# Side-chain swaps in a nanobody against an SRPBCC domain-containing protein

The target was an SRPBCC domain-containing protein from Micromonosporaceae: MREISAVVQIAAPPARVWQTLTDFASFPAWNPFIRRAEGPLVVGGRLRITLRLGRVPVPLRPRVTAVVEPRQLRWLARLAVPGLFDVDRRFALEPAGPDGCRFHQAETAHGLLAPVLMPLLRRPIRRGYLQLNTALRNRVEQTG

The starting nanobody, numbered sequentially along its chain, was: EVQLVESGGGLVQAGGSLRLSCVASGITISNSLMAWYRQPPGNERDWVATIFDESTSYADSVKGRFTVSRDNAKNTLYLQMNSLEPEDTATYYCWDYFGKIWGQGTLVTVSS

The predicted pose of the binder on its target:
Amino acid sequence: MREISAVVQIAAPPARVWQTLTDFASFPAWNPFIRRAEGPLVVGGRLRITLRLGRVPVPLRPRVTAVVEPRQLRWLARLAVPGLFDVDRRFALEPAGPDGCRFHQAETAHGLLAPVLMPLLRRPIRRGYLQLNTALRNRVEQTG
Amino acid sequence: EVQLVESGGGLVQAGGSLRLSCVASGITISNSLMAWYRQPPGNERDWVATIFDESTSYADSVKGRFTVSRDNAKNTLYLQMNSLEPEDTATYYCWDYFGKIWGQGTLVTVSS
Repeated sequence: MREISAVVQIAAPPARVWQTLTDFASFPAWNPFIRRAEGPLVVGGRLRITLRLGRVPVPLRPRVTAVVEPRQLRWLARLAVPGLFDVDRRFALEPAGPDGCRFHQAETAHGLLAPVLMPLLRRPIRRGYLQLNTALRNRVEQTG
Repeated sequence: EVQLVESGGGLVQAGGSLRLSCVASGITISNSLMAWYRQPPGNERDWVATIFDESTSYADSVKGRFTVSRDNAKNTLYLQMNSLEPEDTATYYCWDYFGKIWGQGTLVTVSS
């Protein structure tokens, strides 16, 4: 199975974490992994995002598949054509008491190239997840 | 219609083990964030463990002793509880966070 996941505890309720996570205009200022994000955050919406994998910028145009504020955000990114290399990226914001949140990131890769590409991309992607986790926690806890 | 049914509770001596099950219908548990909570007698429900995709998280009081897992083919969530202590006595609940559905609970009693 081609899965990658990470979780972090944040000392802020899910609504405040959601506000920062979905404030796409702010990403260049704090998000070391998703350097740019634009587009309508609605089911069916197509986003334009740029990931940073190590030193390499990777542009993607995922389609939003779930948006349930402040709990769930999900999107599907496809390389070139469906079935070649598809990444189902999922975010979940679980309450951790009245003033806390467990922030989950996960993705599953599918397609003909997944057995080849995921072994090569696993480490830089997971590193990006951990960097995003730390940066999101720091920003949310510092600003408010 | 979504339903969560817990089972596997019972009376066990301190140091013993139990495995709780939560059978889900009306949802696919692999598409949701699933958790276990417990309610000690006379107290509020406390978070125990969460599973989301391959990630698991545990309350400090159970870390290293409890393991949450799932069987997607059986649409069933599990909680393996080892090295049980009397303080683990509670009604244990299965929770579907995305659907906001609780199970009915299963009572675990740990005798000293």

All structures and outcomes described here came from computed predictions of the interface, and none was measured.

## CDR3 and CDR2 around target R71 and E94

The first variant carried F98P in CDR3. Binder F98 lay against target Q72 and A92, and its backbone formed a hydrogen bond with target R71. Relative to the starting design, which served as the reference until a variant surpassed it, predicted affinity was greatly lowered. No reliable binding pose emerged. Proline lacks both an aromatic ring and a backbone amide hydrogen, and it restricts loop shape, so it may have disturbed packing and hydrogen bonding together.

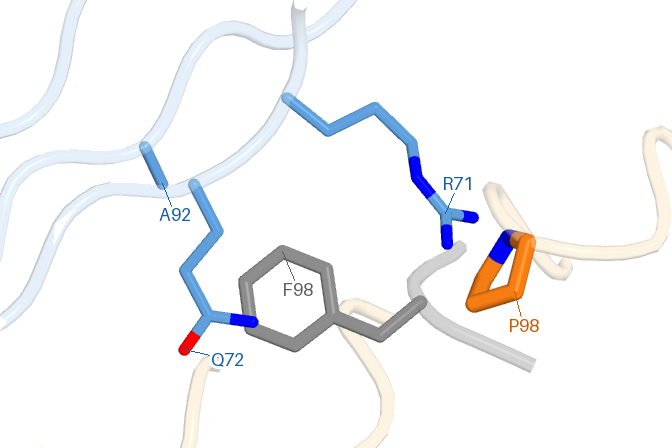
The F98P swap, with the old side chain in gray, the new one in orange, and target R71, Q72 and A92 in blue. Throughout, dashed lines are the polar contacts of just the one model drawn; the description keeps to bonds found in a majority of the models.

In CDR2, T50L replaced a threonine that touched target E94 and was hydrogen-bonded to it. When this swap was made, predicted binding went down sharply, and the nanobody could not be placed with confidence. Leucine probably failed because it offered the carboxylate a larger, nonpolar group in place of a hydroxyl.

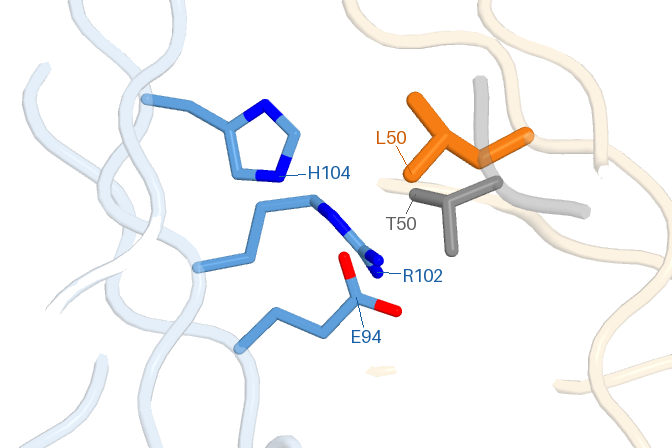
The T50L swap beside target E94, R102 and H104.

F98L put a branched aliphatic side chain where the phenyl ring had met target Q72 and A92. The prediction marked this swap as strongly affinity-reducing and gave no dependable model of the complex. Because leucine preserves hydrophobicity and an ordinary backbone, the result suggested that the ring's size or flat shape mattered.

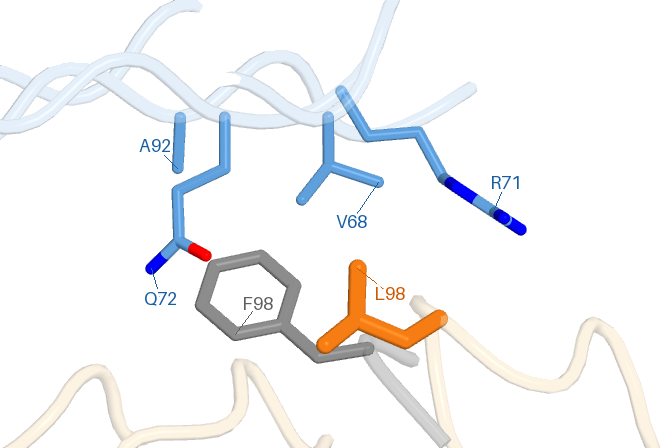
The F98L swap with target V68, R71, Q72 and A92.

## CDR1 near target H104 and R74

L33Q exchanged a leucine resting on target E94 and H104 for a polar residue of similar size. On evaluation, this variant was predicted to bind far more weakly than the reference. Its position on the target was uncertain, but a plausible cost was the partial burial of an amide without suitable hydrogen-bond partners.

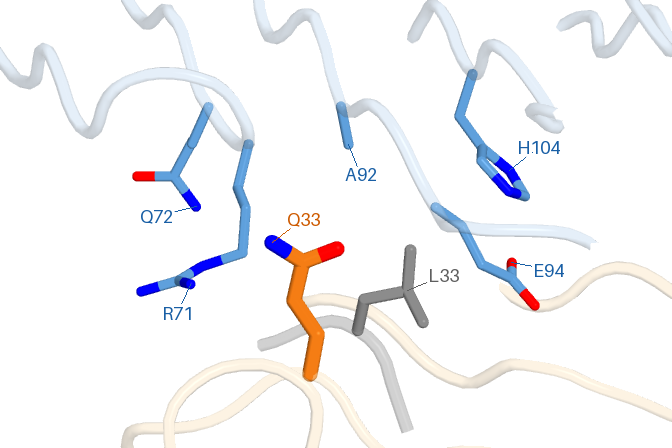
The L33Q swap among target residues including A92, E94 and H104.

The next swap, N31F, altered an asparagine that only grazed target R74. Compared with the reference, modelled affinity was much lower, and no trustworthy pose was found. The faint original contact did little to explain so large a loss, although a bulky hydrophobic ring may have been hard to accommodate at this polar spot.

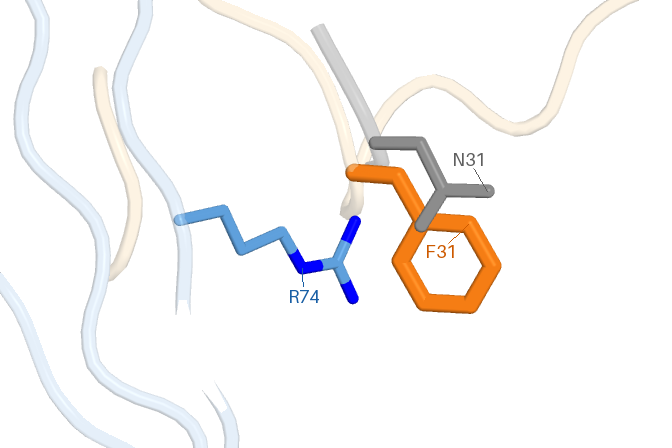
The N31F swap next to target R74.

## CDR2 along the target's N-terminal strand

S55G removed the side chain of a serine that was hydrogen-bonded to target S5. With this change, expected binding went down steeply, leaving the starting design as the reference. The bound arrangement was unresolved. The lost hydrogen bond alone seemed a thin explanation, and glycine may also have made the loop too flexible.

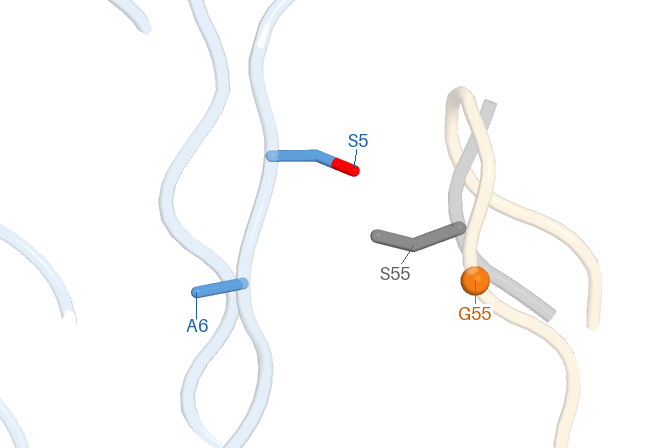
The S55G swap with target S5 and A6.

E54N placed a shorter, neutral amide where the binder's glutamate had pressed against target E3, another negative residue. The swap was predicted to be affinity-enhancing, and this variant became the reference. Binder N54 formed a hydrogen bond with target E3. The gain most likely came from relieving repulsion between neighbouring carboxylates while retaining a polar side chain.

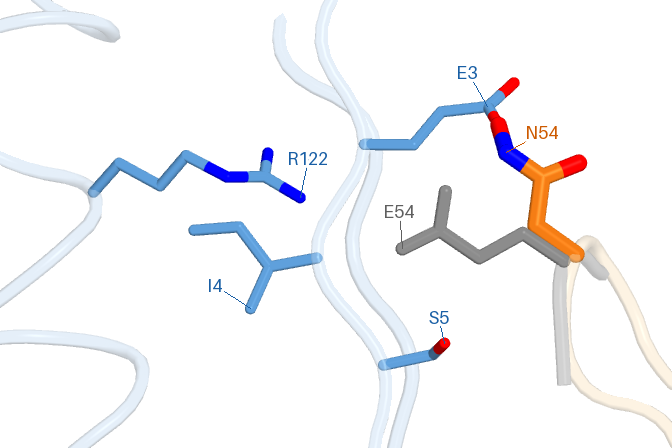
The E54N swap with target E3, I4, S5 and R122.

## CDR3 between target R71 and P95

One variant combined Y97F with F98M. Binder Y97 lay against target R71, L93, E94 and P95 and formed a hydrogen bond with the L93 backbone, while binder F98 contacted target R71, Q72 and A92. When evaluated, the pair was computed to bind much more weakly than the E54N reference, and it yielded no credible pose. Loss of the ring at position 98 would have been consistent with F98L, but the two swaps were not separated.

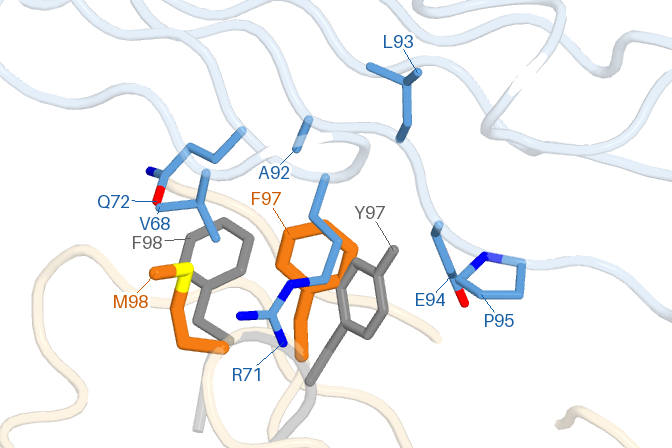
The Y97F and F98M swaps with target residues including R71, Q72, A92 and L93.

Y97F was then paired with K100G. Besides removing the hydroxyl that reached the target L93 backbone, this took away a lysine that leaned on target R71 despite their shared positive charge. Relative to the reference, predicted affinity was lowered, and neither swap was kept. Binder F97 retained the tyrosine's packing partners but lost its hydrogen bond, and binder G100 made no persistent contact. Any relief of repulsion was apparently outweighed by the missing bond, the missing lysine packing or a looser loop.

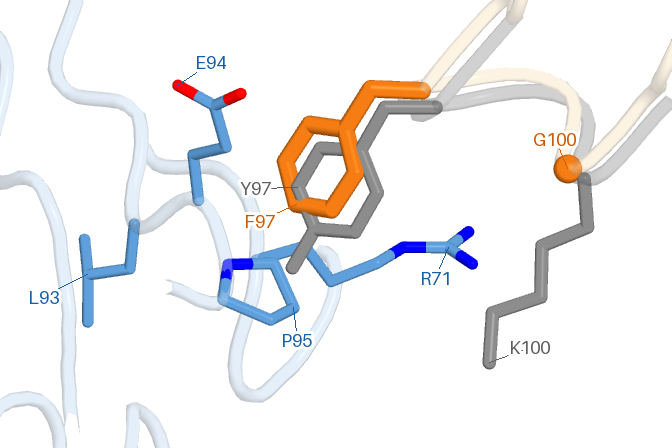
The Y97F and K100G swaps with target R71, L93, E94 and P95.

## CDR1 and CDR2 across the target's strands

N31E and S57T were introduced together. In the reference, binder N31 had no lasting contact with the target, and binder S57 only brushed target V7, R102 and H104. When both swaps were made, predicted binding went up, and they joined E54N in a new reference. Binder E31 formed a salt bridge with target R74, and binder T57 settled against target V7. An acid plausibly suited the arginine better than phenylalanine had, and threonine's extra methyl group could have suited the valine. Neither swap could be credited alone.

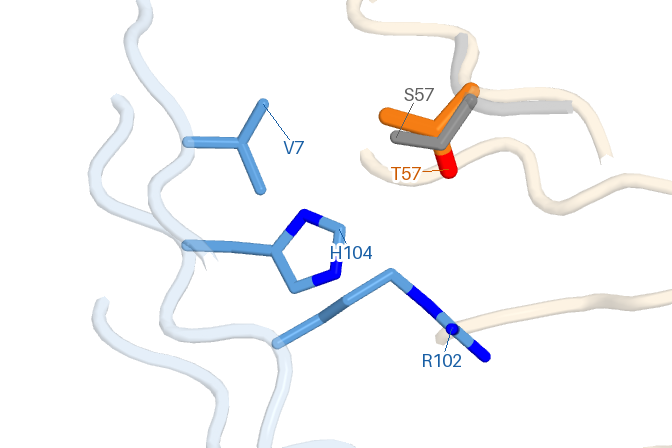
The S57T swap with target V7, R102 and H104.

L33R brought a long, positive side chain to the site where leucine contacted target E94 and H104. The calculation classed it as severely affinity-reducing, with no well-defined complex. Although the nearby glutamate offered an opposite charge, arginine was probably too large or too polar for this space. As with L33Q, the result pointed to a need for nonpolar packing.

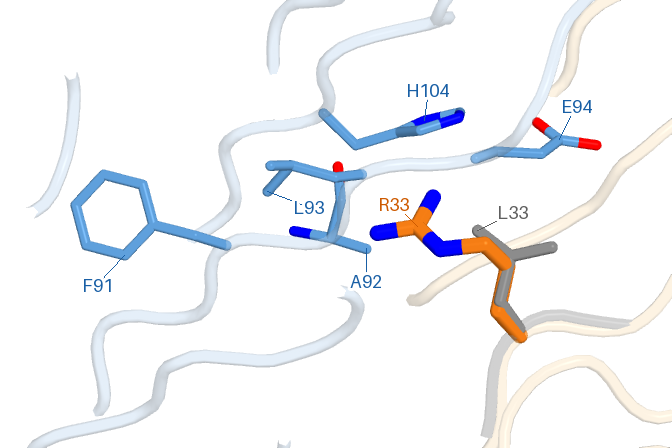
The L33R variant laid onto the earlier design's pose, with target F91, A92, L93, E94 and H104.

D53Y replaced an aspartate that formed a salt bridge with target R90 and touched A106, but also sat near the negative target E3. On evaluation, this variant was predicted to bind more strongly than the reference, and it took over that role. Binder Y53 spread across target E3, R90, A106 and T108 and was hydrogen-bonded to R90. Binder N54 lost its bond to target E3, while the backbones of binder N54 and S55, along with the S55 side chain, gained hydrogen bonds to target S5. Broader packing, less repulsion and a better-seated loop probably more than repaid the lost salt bridge.

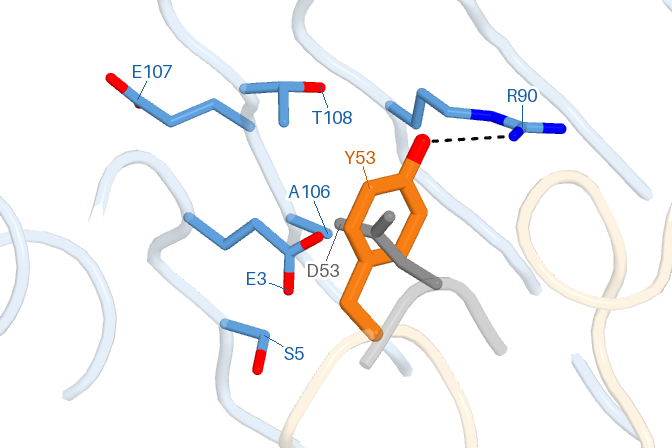
The D53Y swap with target residues including E3, S5, R90, A106 and T108.

At the adjacent position, F52T shortened a side chain that spanned target R90, A92, H104 and A106. Against the new reference, computed affinity was greatly lowered, and the binder found no convincing placement. Threonine was presumably too small to cover a patch formed by two short alanines and their larger neighbours.

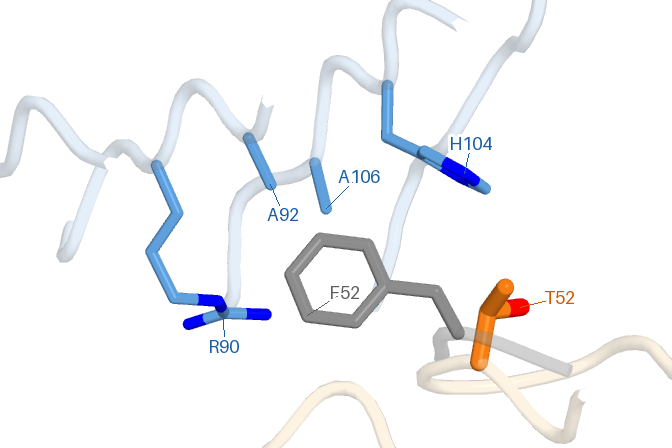
The F52T swap with target R90, A92, H104 and A106.

## The loops surrounding target R90 and A92

Another variant combined the reversion Y53D with F98R. In the reference, binder Y53 covered target E3, R90, A106 and T108, while binder F98 touched target Q72, R90 and A92 and held R71 through its backbone. With these swaps, predicted binding went down heavily, and no contacts could be assigned reliably. The reversion undid an earlier gain, and the new arginine may have been repelled by target R71 and R90, though the share of each swap remained unknown.

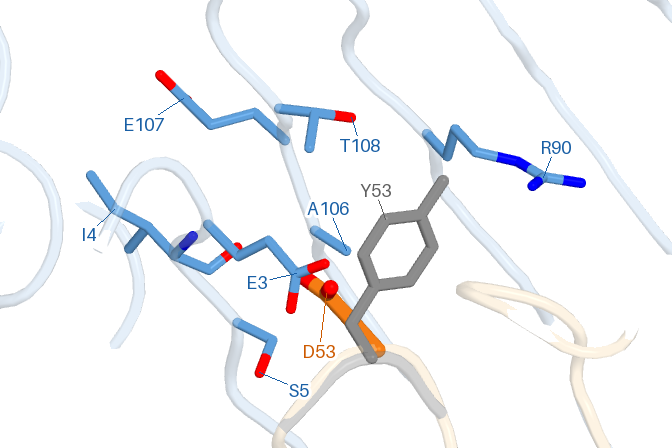
The Y53D swap, with the variant laid onto the earlier design's pose, near target residues including E3, R90, A106 and T108.

Y97W with F98S enlarged one CDR3 ring and removed the other. The tyrosine had contacted target R71 and the stretch from L93 to P95, and the phenylalanine had rested on target Q72, R90 and A92. The pair was predicted to be affinity-reducing and was not carried forward. Both positions kept their backbone hydrogen bonds to target R71. Binder W97 touched target R71, A92, L93 and E94 but lacked the P95 contact and the bond to L93. Binder S98 supplied no packing, and the salt bridge from binder E31 to target R74 disappeared. Tryptophan may have partly covered for the missing phenyl ring by reaching target A92, but it was not tested alone.

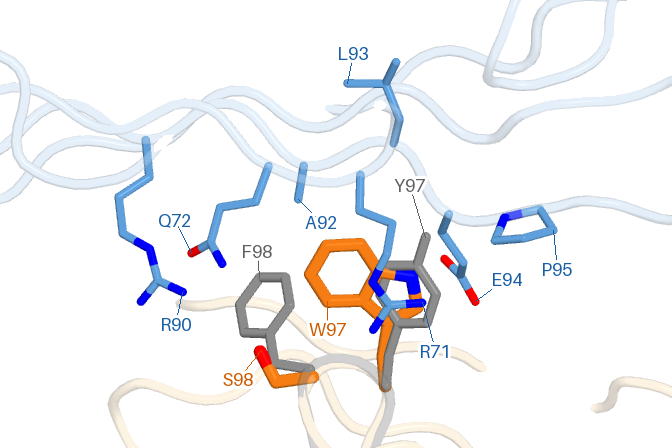
The Y97W and F98S swaps with target residues including R71, R90, A92, L93 and P95.

L33G removed the leucine side chain that lay on target E94 and H104. This variant was evaluated as binding far more weakly than the reference in the prediction. Binder G33 had no sustained contact with the target. Since glycine introduced neither bulk nor charge, the loss suggested that leucine's packing was valuable in itself, in keeping with the glutamine and arginine results.

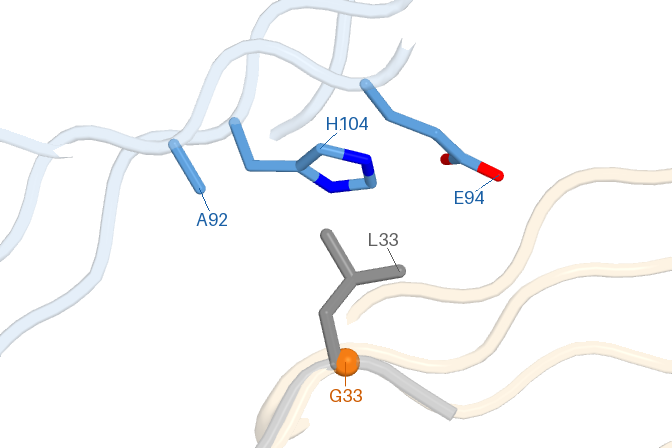
The L33G swap with target A92, E94 and H104.

F98N substituted a small amide for the ring that met target Q72, R90 and A92. Relative to the reference, expected affinity was lowered by a wide margin. Binder N98 preserved the backbone hydrogen bond to target R71, but the packing was gone, as was the salt bridge between binder E31 and target R74. The backbone bond therefore seemed insufficient without the ring, which may also have helped position CDR1.

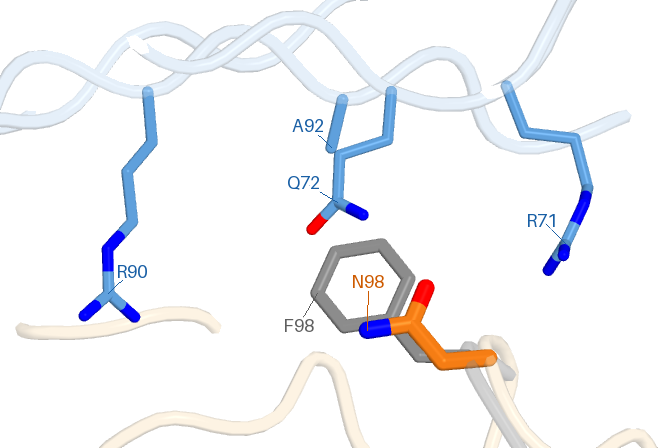
The F98N swap with target R71, Q72, R90 and A92.

## The interface as a whole

The best design overall carried N31E, D53Y, E54N and S57T. It had a confidently modelled interface and was predicted to bind far better than the starting nanobody.

Its sequence was: EVQLVESGGGLVQAGGSLRLSCVASGITISESLMAWYRQPPGNERDWVATIFYNSTTYADSVKGRFTVSRDNAKNTLYLQMNSLEPEDTATYYCWDYFGKIWGQGTLVTVSS

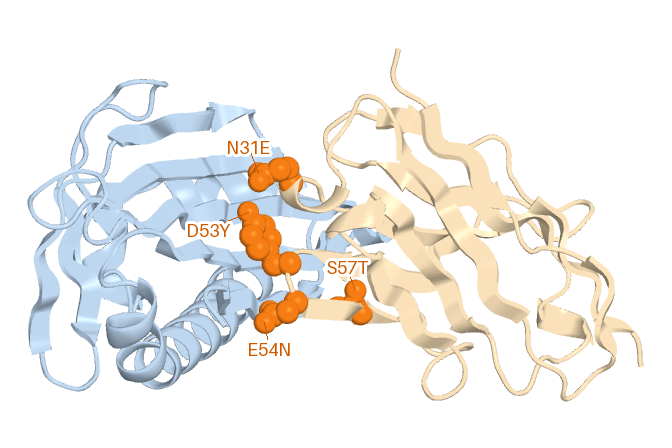
The whole final complex, with the target in pale blue, the binder in pale orange and the side chains that differ from the start as orange spheres.

The predictions favored a binder that laid aromatic and nonpolar side chains across the target's strands. Binder F52 and F98 covered the area around target R90 and A92, and binder L33 rested on target E94 and H104. Every variant that altered one of these three fared worse. Hydroxyl-bearing residues were preferred at binder T50 and S55, facing target E94 and S5 respectively. Tyrosine also appeared to suit binder position 97, where it reached the target L93 backbone, although it was only ever changed alongside another residue. Binder W47 touched target R102 but was never varied.

The predicted gains came from around these positions. Near target E3, neutral residues were favored over acids, with tyrosine at binder position 53 and asparagine at 54. Glutamate at binder position 31, which in the final model formed salt bridges with target R74 and R90, was favored jointly with threonine at 57, beside target V7 and R102. The predictions argued against non-aromatic replacements at binder positions 52 and 98, polar residues or glycine at 33, glycine at 55, and bulky hydrophobic groups at 31 and 50. Charge alone was an incomplete guide, since placing arginine near target E94 reduced modelled binding, whereas trading a salt bridge to target R90 for a well-packed tyrosine improved it.